# Nanobody mutations against a Listeria PRD domain-containing protein

The target is a PRD domain-containing protein from Listeria: MSFETDWQMISERSGDAMFFEKVMKKAKTEAEHDGIFLEPAQELGLASHVAAMIRRGREGEMFTIEDKALFDEVSLDSLYLAARICGMVSGIHEDEKYLLSIHFETAKLN

The starting nanobody, numbered sequentially along its chain: QVQLAESGGGLVQPGGSLRLSCSASGGYSRFFTMGWYRQAPGKQRELVASIFIFDPDFTNYADSVKGRFTISRDNVEKRVYLEMNNLKPEDTAVYYCNAGRLARQYWGQGTQVTVSS

The predicted pose of the binder on its target:
């Protein structure tokens, strides 16, 4: 399957394709401003996560982190970037930022 | 010390199926990703499939295996599986379990998969 086909399926799974696109545009713009450039596969991974996060917020499914020490090596800038993106999505736990930050931190290693 | 253990490799005919399994000593909850790479003789190691441990819907597949291979995890048994269907001779390789946490990567010893008549 192509990037475009995978993207379309992810967008639909979010339950709100228009909002999903808005969040992804902001996430990519903010990452680029911070010097973070995602490869296509990483972008699809981020998209899949954002779609799931939007769905969790809509469905009332709360995600929490039991052991935040797992994320001690994530840089503050990746965490703050993730927090800004999570802030766009209603109905999610603040801990979502930890999970989302992994995508940005990993892309720094490119 | 992290140790990854693979199982499930073997010899199969074209069109056959195998299921690979990987476990990590101490479980996999301290990794962000797990997955499978493969290396055929004389070729570079390549990604086959990966899964995000905290959200198993986050999967990634090499184009050459999409639709034929499925990665999954079992949170009770703390294992990651690769279901390989419709195997082809070009799938012949040593398959390595991989686990990652940011820049840190851990590798298993590998299991041989041979697809031949």
């Amino acid at each position: 399957m192509s990037f475009e086909t995978d993207w379309q399926m992810i967008s639909e799974r979010s339950g709100d394709a228009m909002f999903f696109e808005k969040v992804m545009k902001k996430a990519k713009t903010e990452a680029e401003h911070d010097g973070i450039f995602l490869e296509p596969a990483q972008e699809l991974g981020l998209a899949s996560h954002v779609a799931a996060m939007i769905r969790r917020g809509r469905e009332g499914e709360m995600f929490t982190i039991e052991d935040k020490a797992l994320f001690d090596e994530v840089s503050l800038d990746s965490l703050y970037l993730a927090a800004r993106i999570c802030g766009m999505v209603s109905g999610i736990h603040e801990d979502e930022k930890y999970l989302l930050s992994i995508h940005f931190e990993t892309a720094k290693l490119n | 010390q992290v140790q990854l253990a693979e199982s499930g490799g073997g010899l199969v005919q074209p069109g056959g199926s195998l299921r690979l399994s990987c476990s990590a000593s101490g479980g996999y909850s301290r990794f962000f990703t797990m997955g499978w790479y493969r290396q055929a003789p004389g070729k570079q190691r390549e990604l086959v499939a990966s899964i995000f441990i905290f959200d198993p819907d986050f999967t990634n597949y090499a184009d050459s295996v999409k639709g034929r291979f499925t990665i999954s995890r079992d949170n009770v048994e703390k294992r990651v599986y690769l279901e390989m269907n419709n195997l082809k001779p070009e799938d012949t390789a040593v398959y390595y379990c991989n686990a990652g946490r940011l820049a840190r990567q851990y590798w298993g010893q590998g299991t041989q998969v041979t697809v031949s008549s």

All structures and binding effects here are computed, not measured.

## CDR1 and CDR2 around positions 29, 57 and 58

Round 1 is D to L at position 57: probably a neutral change. This CDR2 aspartate only grazes target R13 and S48, and leucine finds no consistent partner. With so little contact, the charge seems to matter little at this stage. The starting design remains the parent, the best design so far.

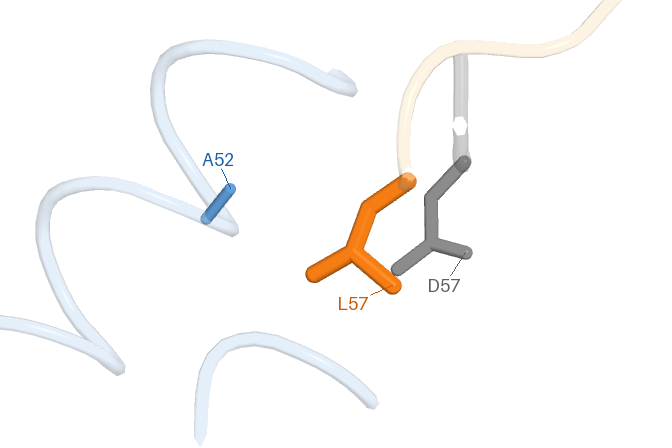
D to L at position 57 near target A52, with the old side chain gray, the new one orange and target residues blue. Only one of the repeated predictions is pictured each time, with dashes for its possible hydrogen bonds; the text counts only contacts that most of the models share.

In round 2, if S to D at position 29 and F to I at position 58 are made together, binding is probably improved. Position 29 in CDR1 just brushes target L70 either way. In CDR2, F58 lies against target S48 and H103, whereas I58 lies against S48 and H49, so the smaller hydrophobe may suit that helix face better. Framework K66 also settles against target D6. Neither mutation is tested alone, so the credit goes to the pair, and both enter the parent.

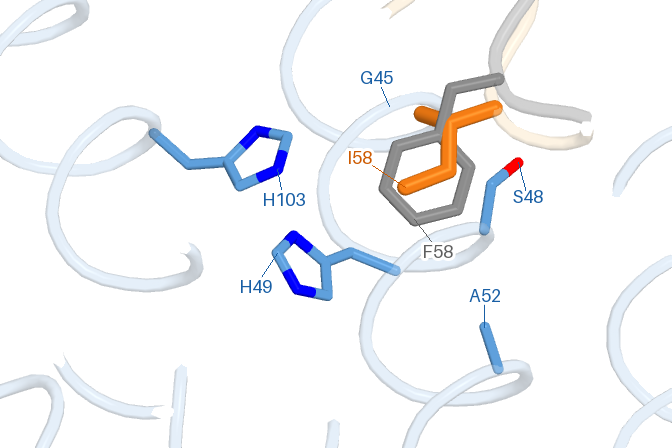
F to I at position 58, with target G45, S48, H49, A52 and H103.

## CDR3 and the surface around target E73

In round 3, L to H at position 102 is predicted to make the nanobody bind worse. The parent's L102 rests against target E73, V74 and E105. Glutamates have greasy stems beneath their charged tips, and a polar ring may cover these less well than leucine. The mutant cannot be placed reliably, so this is inferred from the parent, which stays.

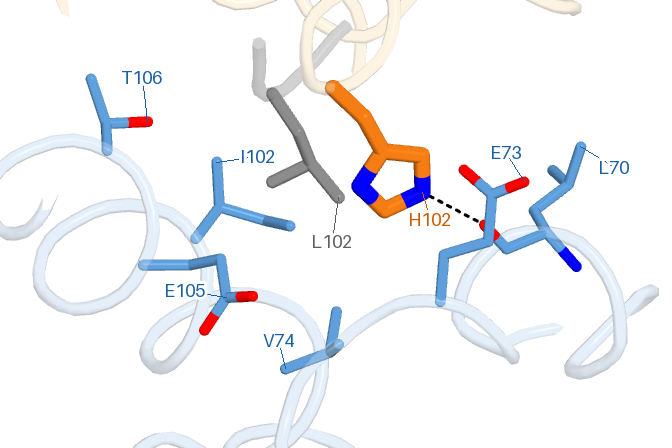
L to H at position 102, with target L70, E73, V74, I102, E105 and T106.

Round 4 is L to N at position 102: probably a much worse binder, and not kept. Again no dependable complex emerges. Asparagine is close to leucine in shape but ends in a polar amide, which suggests that the contact with target E73, V74 and E105 depends on hydrophobic character.

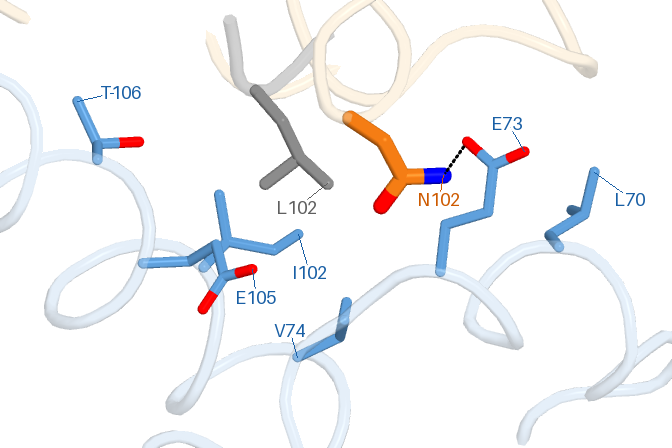
L to N at position 102, with target L70, E73, V74, I102, E105 and T106.

In round 5, if R to S is made at position 104, binding is probably untouched. The salt bridge from binder R104 to target E73 disappears, serine makes no lasting contact, and binder K66 no longer nestles against target D6. Exposed salt bridges often contribute little because water competes for both charges, and binder R101 also pairs with E73 in the parent. R104 stays.

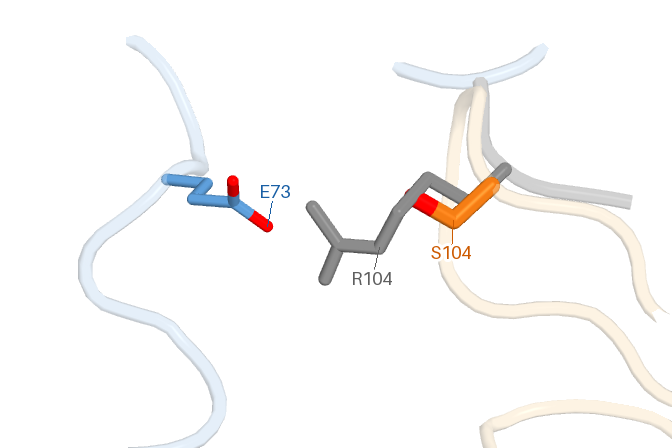
R to S at position 104, beside target E73.

## CDR2 position 54 and target L99

In round 6, F to T at position 54 is predicted to weaken binding. The parent's F54 leans on target L99, while the threonine mutant has no trustworthy placement. Threonine is shorter, more polar and branched at the beta carbon, right beside the backbone, and any of these could be responsible. F54 stays.

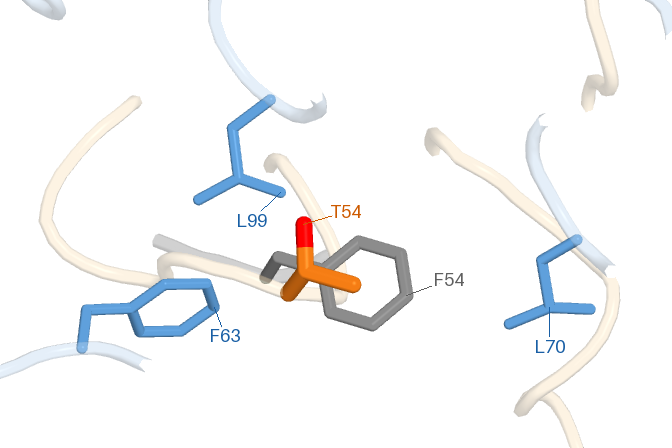
F to T at position 54, with target F63, L70 and L99.

Round 7 is F to Y at position 54: probably a neutral change. Tyrosine keeps the contact with target L99 and also reaches target F63. The site apparently has room for the hydroxyl, but the added contact brings no clear advantage, so the parent is unchanged.

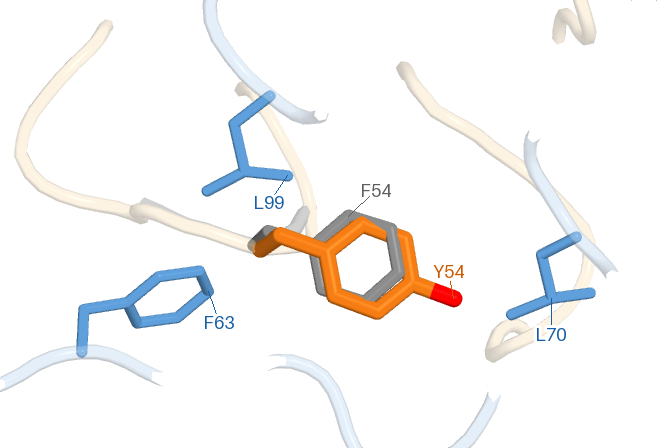
F to Y at position 54, with target F63, L70 and L99.

In round 8, if F to V is made at position 54, binding is probably compromised. As with threonine, the complex is too uncertain to read contacts from. Valine is entirely nonpolar, so polarity cannot explain both results; a short, beta-branched side chain may struggle to reach target L99. The parent keeps F54.

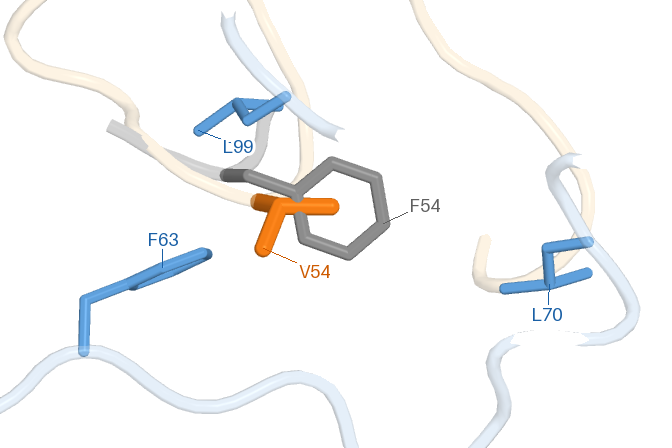
F to V at position 54, with target F63, L70 and L99.

## Position 58 and the CDR3 loop

In round 9, I to R at position 58 together with R to K at position 104 is predicted to make binding far worse. In the parent, I58 sits against target S48 and H49 and R104 pairs with target E73; the mutant yields no reliable arrangement. Since position 104 tolerates serine, the long, charged arginine at 58 is the likelier culprit, though it is not tested alone. Both mutations are dropped.

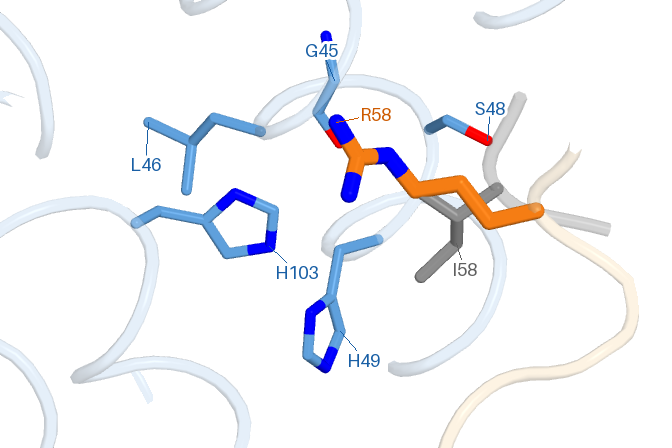
I to R at position 58, with target G45, L46, S48, H49 and H103.

Round 10 is R to V at position 101: probably a much worse binder. The parent's R101 hydrogen-bonds to the backbone of target L70, lies along that residue and forms a salt bridge with target E73. Valine has neither the reach nor the polar groups for this, and the mutant has no convincing position on the target. R101 looks like an anchor and is retained.

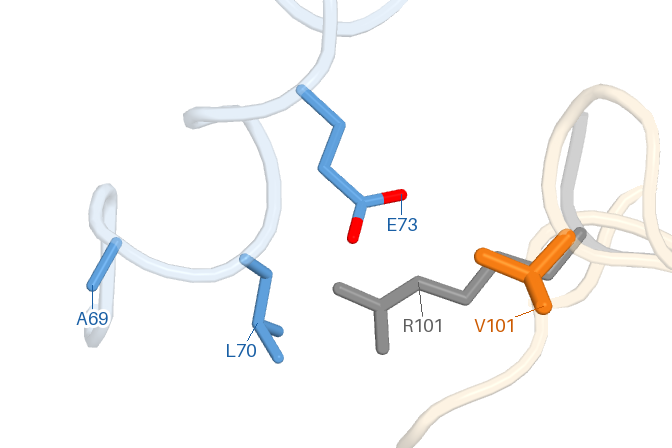
R to V at position 101, with target A69, L70 and E73.

In round 11, if A to V is made at position 103, binding is probably unaffected. Both side chains touch target L109, so the extra bulk fits without an evident payoff. The bridge from binder R104 to target E73 is lost, another sign that it is dispensable. A103 stays.

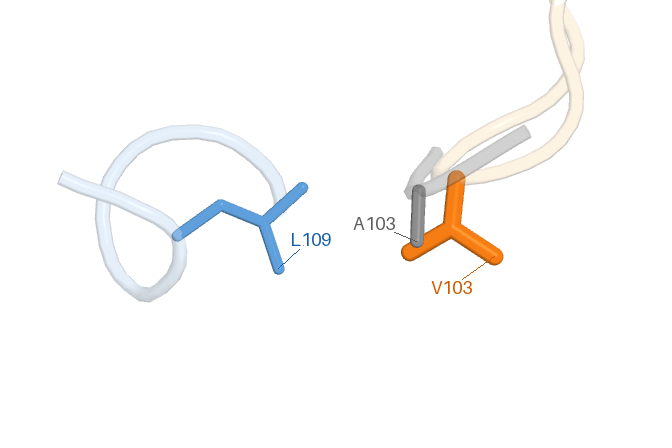
A to V at position 103, beside target L109.

## The surfaces facing positions 54 and 102

In round 12, F to N at position 54 is predicted to make the nanobody bind worse. Asparagine still touches target L99, although binder K66 loses its snug contact with target D6. A small polar amide is plausibly a poorer cover for leucine than an aromatic ring. The mutation is not kept.

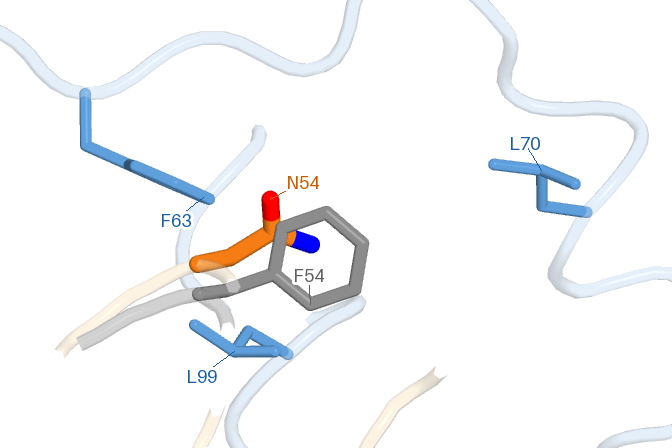
F to N at position 54, with target F63, L70 and L99.

Round 13 is F to H at position 54: probably a better binder. Histidine meets target L99 just as phenylalanine does, while binder K66 and R101 lose their close fit against target D6 and L70, respectively. These contacts do not explain the gain, though the result suggests that some polarity is acceptable here in a flat ring. H54 enters the parent.

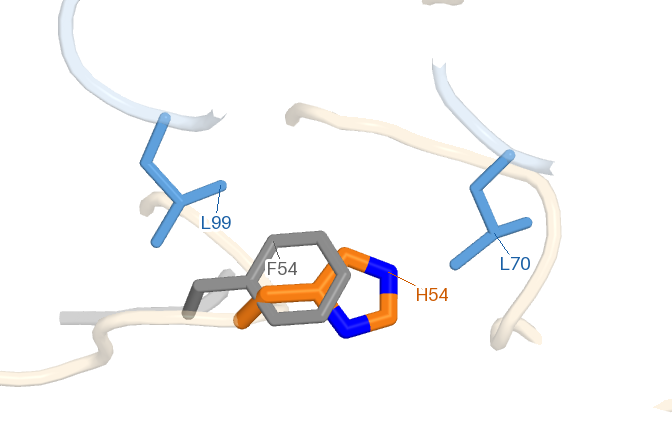
F to H at position 54, with target L70 and L99.

In round 14, if H to L at position 54 and L to I at position 102 are combined, binding is probably improved. Where H54 touches only target L99, L54 also engages target F63 and F71, a nonpolar cluster well suited to leucine. Binder I102 keeps the contacts with target E73 and E105 and adds the target's own I102. Both sites gain hydrophobic partners, so either could contribute, and both mutations are carried forward.

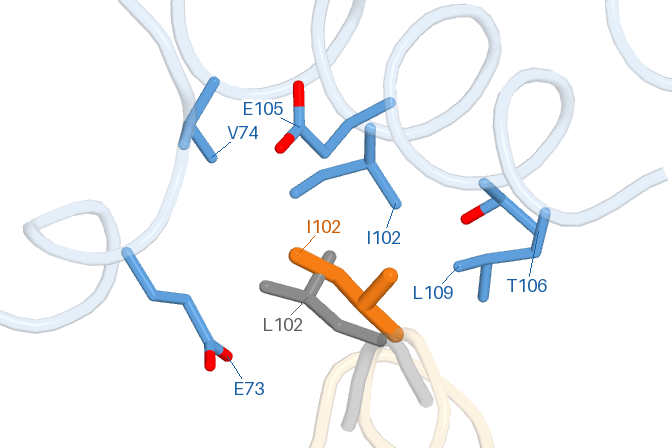
L to I at binder position 102, with target E73, V74, I102, E105, T106 and L109.

## Across CDR2 and CDR3

In round 15, T to I at position 59 with R to K at position 101 is predicted to weaken binding. Position 59 only skims target S48 either way. K101 loses arginine's hydrogen bond to the target L70 backbone and its salt bridge with target E73, which it now merely grazes. A new backbone hydrogen bond from binder I102 to E73 apparently fails to compensate. Lysine's single amine probably cannot replace arginine's broad guanidinium, although the paired mutation prevents a firm assignment. Neither is kept.

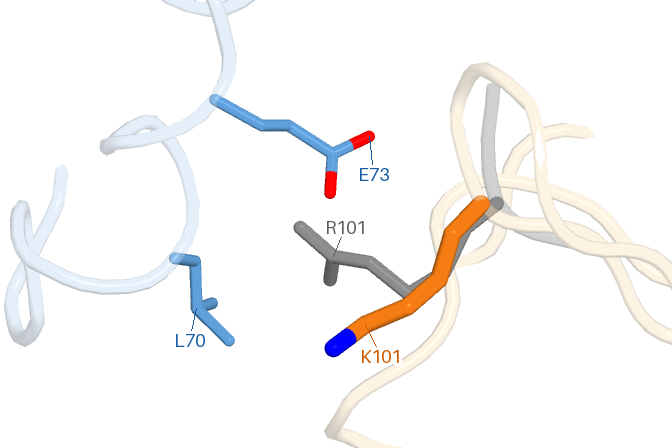
R to K at position 101, with target L70 and E73.

Round 16 is L to I at position 54: probably a much worse binder. Isoleucine retains target F63 and L99 but loses target F71. The two side chains match in size and are similarly greasy, so shape is the likely cause. Like threonine and valine, isoleucine branches at the beta carbon, which may crowd the loop or misdirect the side chain. L54 stays.

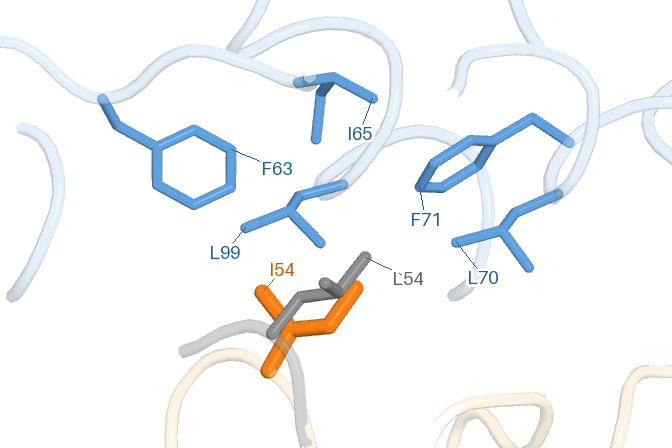
L to I at position 54, with target F63, I65, L70, F71 and L99.

In round 17, if I to M at position 58 and I to L at position 102 are made, binding is probably compromised. M58 touches target H49 as I58 does, while L102 keeps target E73 and E105 but trades target I102 for V74. Binder R101 gains contact with target L70, A103 with target L109, and R104 a salt bridge with target E73. However, binder D57 loses the salt bridge it makes to target R55 in this parent. The losses may outweigh the gains, but the two mutations cannot be separated, and both are discarded.

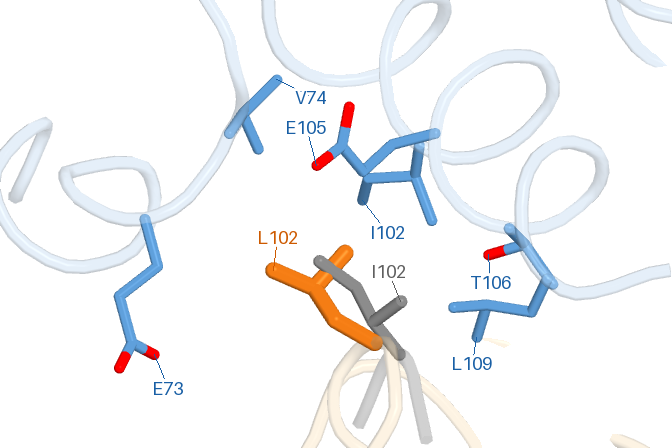
I to L at binder position 102, with target E73, V74, I102, E105, T106 and L109.

In round 18, D to E at position 57 is predicted to make the nanobody bind better. Both acids form a salt bridge with target R55, and both lie close to the like charge of target E61. The extra methylene may allow a more comfortable geometry, but the contacts alone do not show why it helps. E57 is kept.

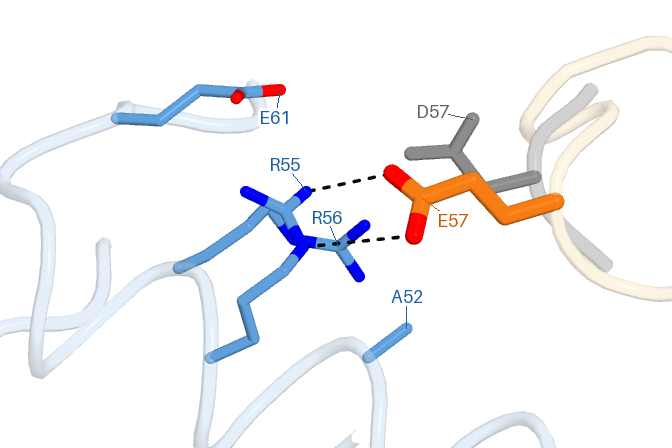
D to E at position 57, with target A52, R55, R56 and E61.

## What this target wants from a binder

The best design overall carries D29, L54, E57, I58 and I102. Its interface is modelled with confidence, and it is predicted to bind far better than the starting nanobody.

Its sequence is: QVQLAESGGGLVQPGGSLRLSCSASGGYDRFFTMGWYRQAPGKQRELVASIFILDPEITNYADSVKGRFTISRDNVEKRVYLEMNNLKPEDTAVYYCNAGRIARQYWGQGTQVTVSS

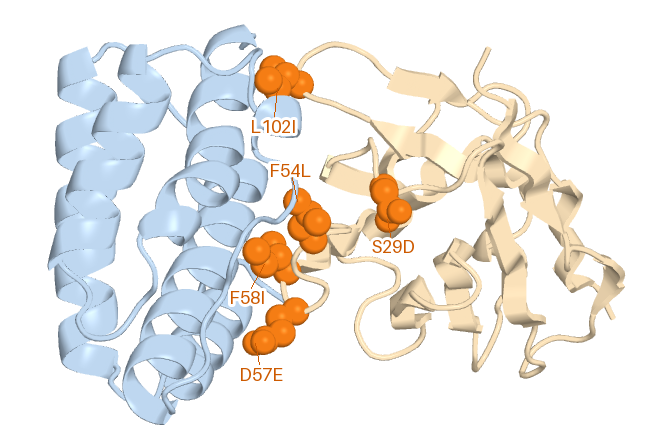
The final complex, with the target pale blue, the binder pale orange and side chains that differ from the start shown as orange spheres.

The predictions favor hydrophobic coverage of target F71, L99 and I102. Binder F32 meets F71 and I102, and F52 meets L99 and H103, though neither is varied here. Position 54 is leucine in the best design, against target F71 and L99; aromatic rings are also accepted, with histidine ahead of phenylalanine. Binder positions 58 and 102 each carry isoleucine, the first against target H49 and the second against target E73, I102 and E105, although both arrive in paired mutations.

Around that core, the predictions favor arginine at binder position 101, bonded to the target L70 backbone and E73, and glutamate at 57, paired with target R55. Binder D55 and K66, both untested, add salt bridges to target R56 and D6. Positions 103 and 104 appear more forgiving.

The modelled results argue against beta-branched residues or asparagine at position 54, histidine or asparagine at 102, replacing R101, and probably arginine at 58. At this target, side-chain shape appears to matter as much as hydrophobicity, and extra contacts alone do not guarantee better predicted binding.